# Fitting a nanobody to an acidic, loop-rich site on MsrB

How can a binder grip a surface made mostly of loops, where acidic side chains lie beside aromatic rings and exposed backbone? Any charged or polar group it covers needs a partner to make up for lost water. This is the problem posed by a site on the bacterial peptide methionine sulfoxide reductase MsrB.

Target: MNKIEKTNEEWKQELTPEQYRVLRESGTEAPFTGEYTSLDKDGTYRCAACGNQLFASDNKFESGCGWPSFDDVANSEAIETRPDTSHGMQREEVICARCGGHLGHVFPDGPKDTTELRYCINSVALDFKPKNQS

Starting nanobody: QVQLAESGGGLVQAGGSLRLSCAASGRTDSIYMTGWFRQAPGKERDFVAGISADGKNLYYADSVKGRFTITRDNYKNTLYLQMDSLKPEDTAVYYCKGAVENPRTRRGSDVWGQGTLVTVSS

Predicted structure:
């Protein structure tokens, strides 16, 4: 995978202020506000910063948590995780493997009949590409 | 197949209180009633308050913290917004929102109420 490195100034020129705050400053969008929180369409979810394919609609599920939720990644090289103890919590941060953008967190409370994982992802960090033939 | 209906809006003086209700009807076995939004004249629709499906997490916009309280009655499929210490800037059409799960895909879709007007006079 070819990683992307850009300066903060380059990212600010390419991203909206909200995208930059989430992807580059590890912000969290307000719950229930995201465009993709309750989107029921077939397609793929790409990193809004670099276009890396991150998630597919087949792995998306309604969790009721206020953010887009997926039970698995699009492929094994799409994301990286690291421990996050910010805000007094013990969580696993999910970042885009290509550009290093912050995406959200993964939790072990996902659907028991698939992966038992819940990737809780900021909608503003994603760019949805619908299927053309649906 | 799921409809949301808000009620409880009206005219109130600054400092007063109102309680909004949002009732779900139709096929309600797959809806999560999630939150309240508002749209003031000439502005975008803004988040006001939300509640997670399991009820454990409550969320408020900074502009309403300490004044508004969201609750949900899962038995009645009704979402509430208690609005206290109302200000003229709270004047807006208030909308409730839910997420309807599609059992074929497990994904959700947004459903919105028609809105109820709240006018806060000075």
């Amino acid at each position: 995978m070819n990683k992307i490195e850009k300066t903060n100034e380059e990212w600010k020129q390419e991203l909206t202020p909200e995208q930059y705050r989430v992807l580059r400053e590890s912000g969290t969008e307000a719950p229930f506000t995201g465009e993709y929180t309750s989107l029921d369409k077939d397609g793929t979810y790409r990193c809004a910063a670099c276009g890396n394919q991150l998630f597919a609609s087949d792995n998306k599920f309604e969790s009721g948590c206020g953010w887009p939720s997926f039970d698995d990644v699009a492929n094994s090289e799409a994301i990286e995780t690291r421990p996050d103890t910010s805000h007094g919590m013990q969580r696993e941060e999910v970042i885009c493997a290509r550009c290093g953008g912050h995406l959200g967190h993964v939790f072990p409370d996902g659907p028991k009949d698939t992966t038992e994982l819940r990737y809780c992802i900021n909608s503003v960090a994603l760019d949805f590409k619908p299927k053309n033939q649906s | 197949q799921v409809q949301l209906a808000e009620s409880g809006g009206g005219l109130v003086q600054a400092g007063g209180s109102l309680r909004l209700s949002c009732a779900a009807s139709g096929r309600t076995d797959s809806i999560y009633m999630t939150g309240w939004f508002r749209q003031a004249p000439g502005k975008e629709r803004d988040f006001v308050a939300g509640i997670s499906a399991d009820g454990k997490n409550l969320y408020y916009a900074d502009s309403v913290k300490g004044r508004f309280t969201i609750t949900r009655d899962n038995y009645k499929n009704t979402l509430y917004l208690q609005m206290d210490s109302l200000k003229p800037e709270d004047t807006a059409v208030y909308y409730c929102k839910g997420a309807v799960e599609n059992p074929r895909t497990r994904r959700g879709s947004d459903v919105w109420g028609q809105g109820t007007l709240v006018t806060v006079s000075s």

Residues are numbered sequentially along each chain, not by an antibody scheme. All structures and effects on binding are computational predictions, not measurements. Each round makes replacements in the nanobody and is compared with the parent, the best design so far.

## Round 1

Problem: What do A99V, E101T and S109T do in CDR3?

Solution: They are predicted to improve binding, and this variant becomes the parent. V99 keeps alanine's contact with target E62, while positions 101 and 109 stay peripheral. Binder Y32 gains a hydrogen bond to E62 and contact with target G64. Removing an acid near E62 may ease repulsion, but no replacement is tested alone.

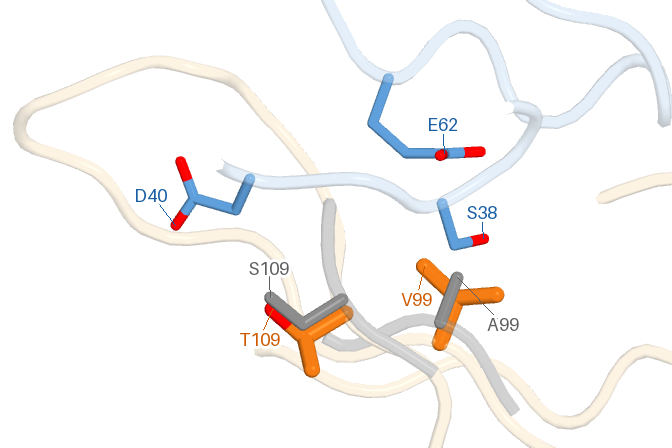
A99V and S109T near target S38, D40 and E62, with old side chains gray, new ones orange and target residues blue. Each close-up shows one of several predicted models, with close polar atoms joined by dashes; only those that persist from model to model count as bonds in the text.

## Round 2

Problem: How does Y59N in CDR2 fare with T101F and T109S in CDR3?

Solution: The variant scores far below the parent. Y59 lies against target P31, F32 and W67, and the smaller asparagine loses W67. Binder T34 and F37 also lose target F32, and R106 loses its hydrogen bond to target D58. F101 gains contact with target E62 and S109 stays peripheral. A weakened aromatic cluster is a plausible cause.

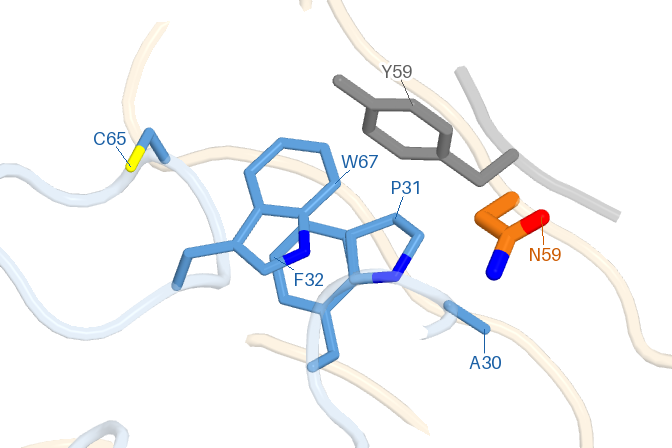
Y59N beside target P31, F32 and W67.

## Round 3

Problem: What follows from D29G in CDR1 and T101I in CDR3?

Solution: The pair is predicted to be harmless but no better, so the parent stays. Position 29 has no lasting target contact either way. I101 rests against target E62, which threonine only grazes, so an added contact need not bring a gain.

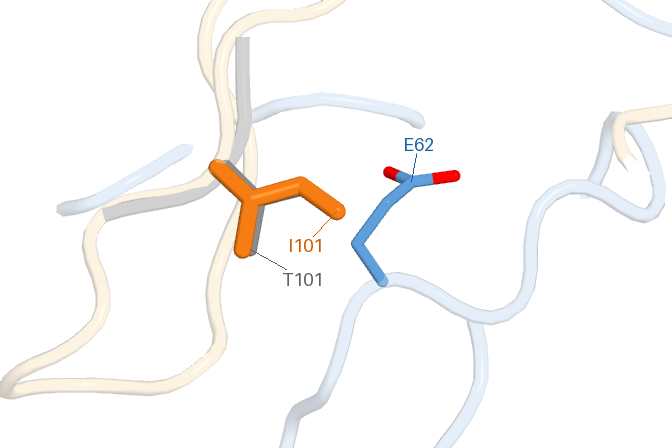
T101I beside target E62.

## Round 4

Problem: Consider T34E, I51V and G108S, one in each CDR. What happens?

Solution: They are predicted to impair binding severely, and the nanobody cannot be placed reliably. In the parent, T34 meets target F32, a hydrophobic neighbor ill suited to glutamate. I51 only brushes F32, and G108 skims target S38, L39, D40 and E62, where a side chain may not fit.

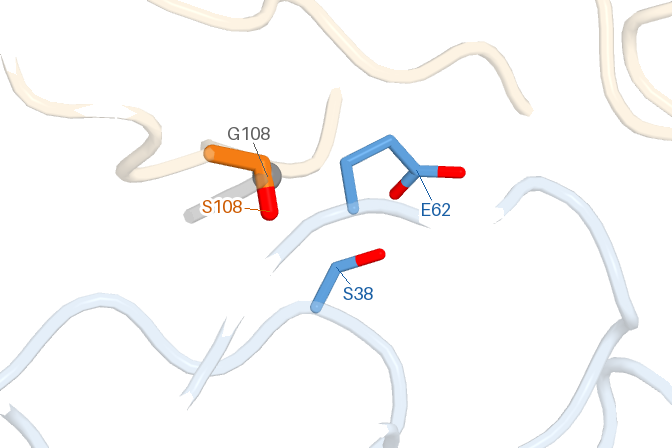
G108S near target S38 and E62.

## Round 5

Problem: What is the effect of R107F and G108V in CDR3?

Solution: Affinity is expected to fall sharply, and the binding arrangement becomes uncertain. R107 forms salt bridges with target D40 and D42, hydrogen bonds to the S57 backbone and lies against K60. Phenylalanine supplies neither charge nor a side-chain donor, and valine may crowd glycine's space.

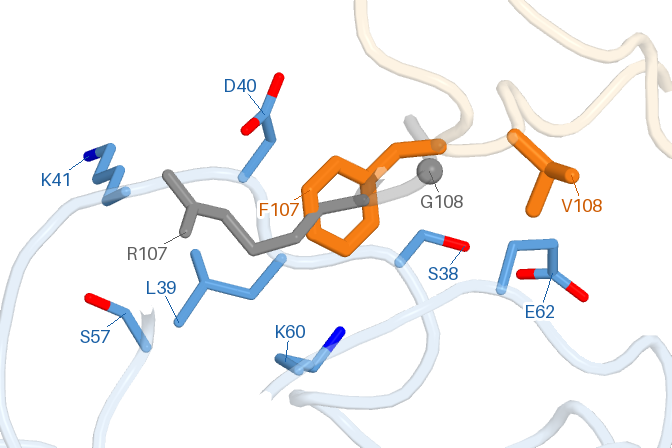
R107F and G108V near target D40, S57 and K60.

## Round 6

Problem: How does G50V in CDR2 combine with R106T and D110S in CDR3?

Solution: The set is predicted to be highly damaging, leaving no dependable placement. R106 pairs with target D71, lies along F61 and hydrogen bonds to the backbones of D58 and E62. Threonine lacks its reach and charge. D110S alters a hydrogen-bond partner of target S38, and G50V adds bulk near target F32.

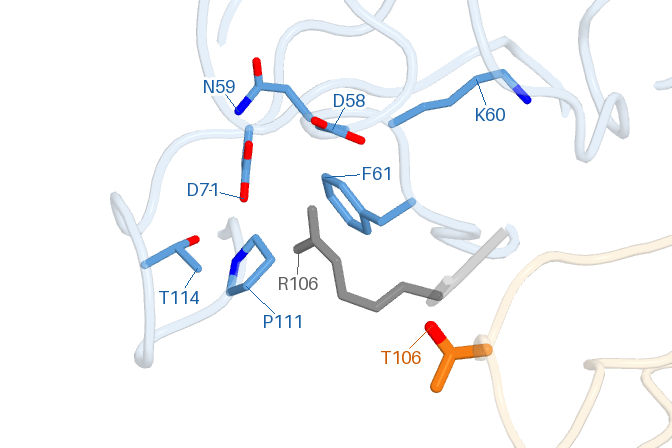
R106T laid onto the parent's pose, near target D58, F61 and D71.

## Round 7

Problem: What do K97Y, N102H and G108R do in CDR3?

Solution: This variant scores far below the parent, with no trustworthy pose. K97 hydrogen bonds to the target F32 backbone and N102 to target D40, and rings may not reproduce that geometry. An extra arginine near target acids does not rescue the set, perhaps for lack of room.

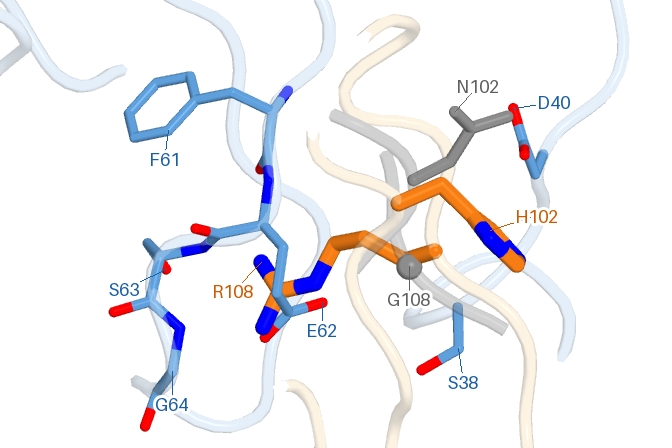
G108R and N102H laid onto the parent's pose, near target S38, D40 and E62.

## Round 8

Problem: What about R107K with D110Y, both in CDR3?

Solution: They are expected to reduce affinity greatly, and docking becomes unreliable. Lysine keeps the charge but lacks the broad guanidinium group that helps R107 engage target D40, D42 and S57. Tyrosine is much larger than the aspartate bonded to target S38, so either replacement could be responsible.

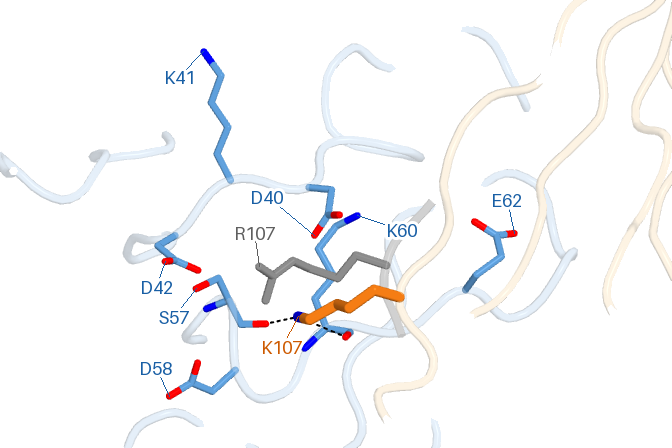
R107K near target D40, D42 and S57.

## Round 9

Problem: How do I51T and A53W in CDR2 fare with V99P in CDR3?

Solution: They are predicted to be harmful, so the parent stays. W53 keeps alanine's backbone hydrogen bond to target G64 and adds contact with E62 and S63. T51 still grazes target F32, and P99 still meets E62. Binder Y32, however, loses E62 and G64, perhaps displaced by tryptophan or by proline's effect on the loop.

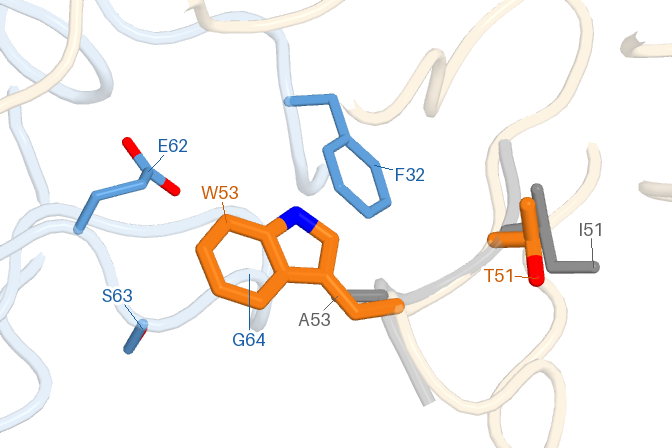
A53W and I51T near target F32, E62, S63 and G64.

## Round 10

Problem: What comes of S52R and A53E in CDR2, plus G108I in CDR3?

Solution: The variant scores far below the parent and has no reliable orientation. S52 sits lightly by target F32 and G64, and A53 fits against G64. Long, charged side chains may suit this close approach poorly, and isoleucine could crowd position 108.

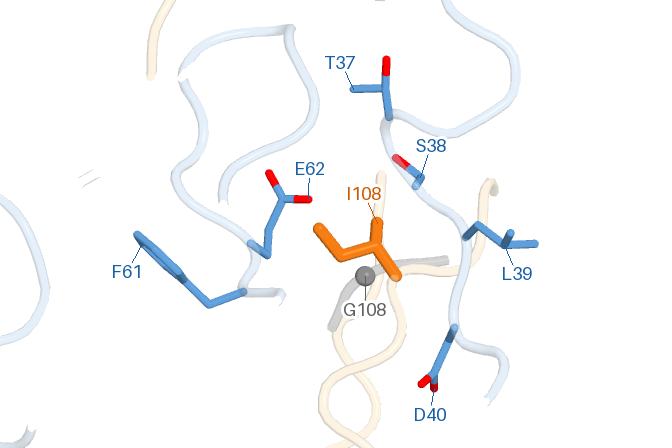
G108I laid onto the parent's pose, near target S38, L39, D40 and E62.

## Round 11

Problem: What is the effect of Y32N in CDR1 and S52T in CDR2?

Solution: The pair is expected to enhance affinity, and this variant becomes the parent. N32 gives up tyrosine's contacts with target E62 and G64. T52 settles against target C65, whereas serine only brushes F32 and G64. The added methyl may fill a small gap, though neither replacement is isolated. Y32's contacts appear dispensable, so their loss may not explain round 9.

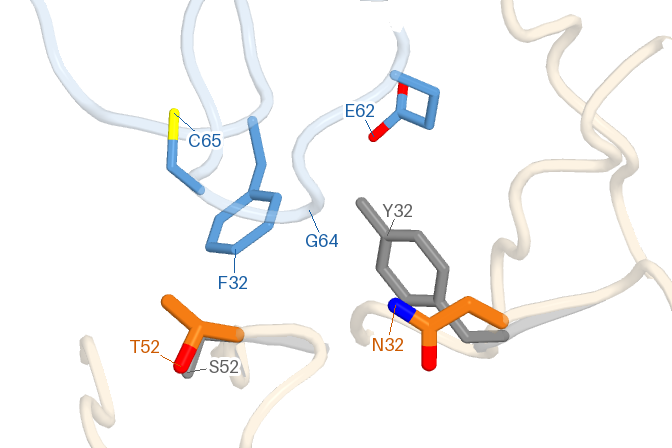
Y32N and S52T near target F32, E62, G64 and C65.

## Round 12

Problem: How does N32S in CDR1 fare with R106F and R107H in CDR3?

Solution: Binding is predicted to be badly impaired, with the pose in doubt. N32 has no steady contact to lose, which points toward the arginines. Phenylalanine and mostly neutral histidine are poor substitutes in salt bridges to target D71, D40 and D42.

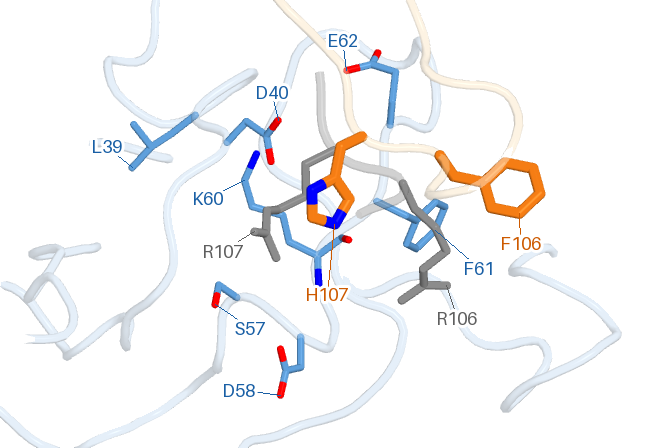
R107H and R106F near target D40, D58 and F61.

## Round 13

Problem: What do N102D and R106Y do in CDR3?

Solution: They are predicted to be very harmful, and no credible complex emerges. N102D turns a hydrogen-bond partner of target D40 into a like charge. Tyrosine might lie along target F61, but cannot replace arginine's charge beside D71.

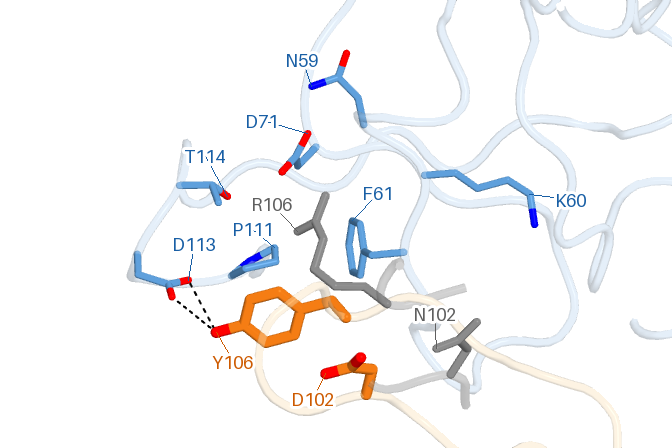
R106Y and N102D, with target F61 and D71 among the residues drawn.

## Round 14

Problem: What follows from R106T, R107M and T109I in CDR3?

Solution: The design scores far below the parent and cannot be positioned with confidence. Methionine resembles arginine's greasy stem, but neither it nor threonine can form the salt bridges to target D40, D42 and D71. T109 only skims target S38 and D40, making it a less likely cause.

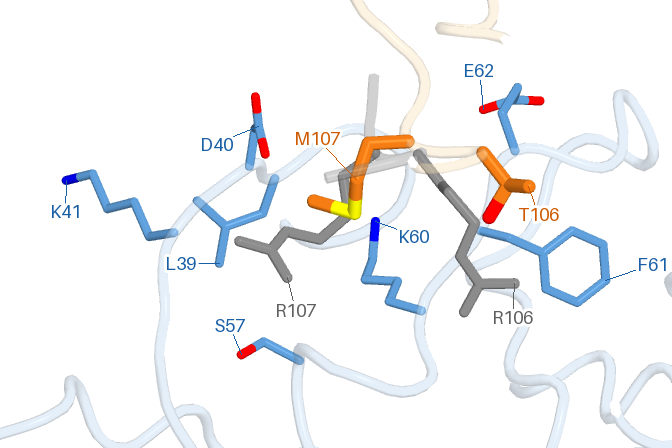
R107M and R106T near target D40, K60 and F61.

## Round 15

Problem: How do K97Y, V99Y and R106L fare in CDR3?

Solution: They are predicted to be severely damaging, leaving the arrangement unresolved. Leucine could cover target F61 but offers D71 no partner. The tyrosines replace the lysine bonded to the target F32 backbone and the compact valine beside target E62, possibly crowding both.

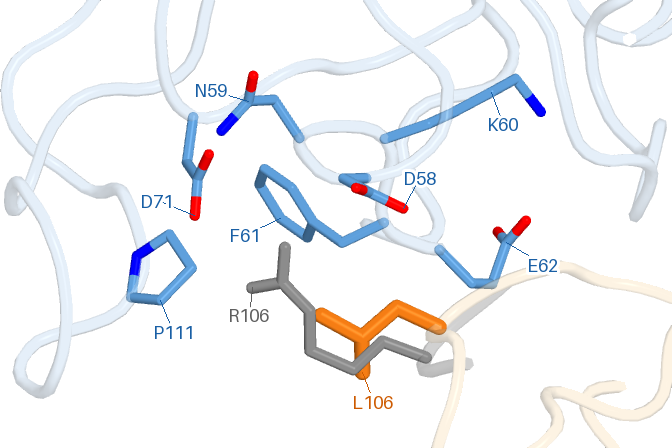
R106L laid onto the parent's pose, near target D58, F61 and D71.

## Round 16

Problem: Consider N32L, G50I and N102D, one in each CDR. What happens?

Solution: A steep drop in affinity is expected, with no convincing pose. Both arginines remain, so they alone seem insufficient. Isoleucine may clash where G50 grazes target F32, and D102 may repel target D40. N32 has no stable contact that would explain the drop.

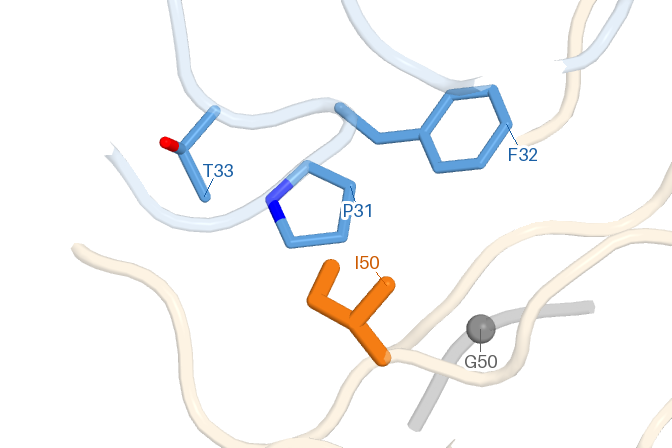
G50I beside target P31, F32 and T33.

## What this target wants

The best design comes from round 11 and carries Y32N, S52T, A99V, E101T and S109T. It scores far above the start, and its interface is predicted with confidence.

Final nanobody: QVQLAESGGGLVQAGGSLRLSCAASGRTDSINMTGWFRQAPGKERDFVAGITADGKNLYYADSVKGRFTITRDNYKNTLYLQMDSLKPEDTAVYYCKGVVTNPRTRRGTDVWGQGTLVTVSS

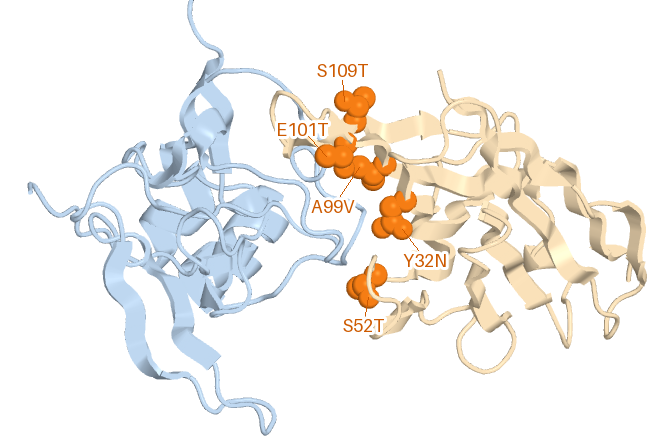
The final complex, with the target pale blue, the binder pale orange and side chains that differ from the start as orange spheres.

Because replacements come in groups, preferences at single positions are inferences. The predictions favor arginine at binder positions 106 and 107, facing target D71, D40 and D42. Around them, N102 and T105 hydrogen bond to target D40, D110 to S38 and K97 to the F32 backbone.

At the target's hydrophobic patch, they favor aromatic F47 and Y59 with small T34, all meeting target F32. Compact side chains suit the rest: T52 against target C65, A53 against G64 and V99 against E62. Binder positions 29 and 101 appear more forgiving.

The predictions argue against replacing either arginine, putting side chains on G50 or G108, shrinking Y59, or placing acids at binder positions 34, 53 and 102.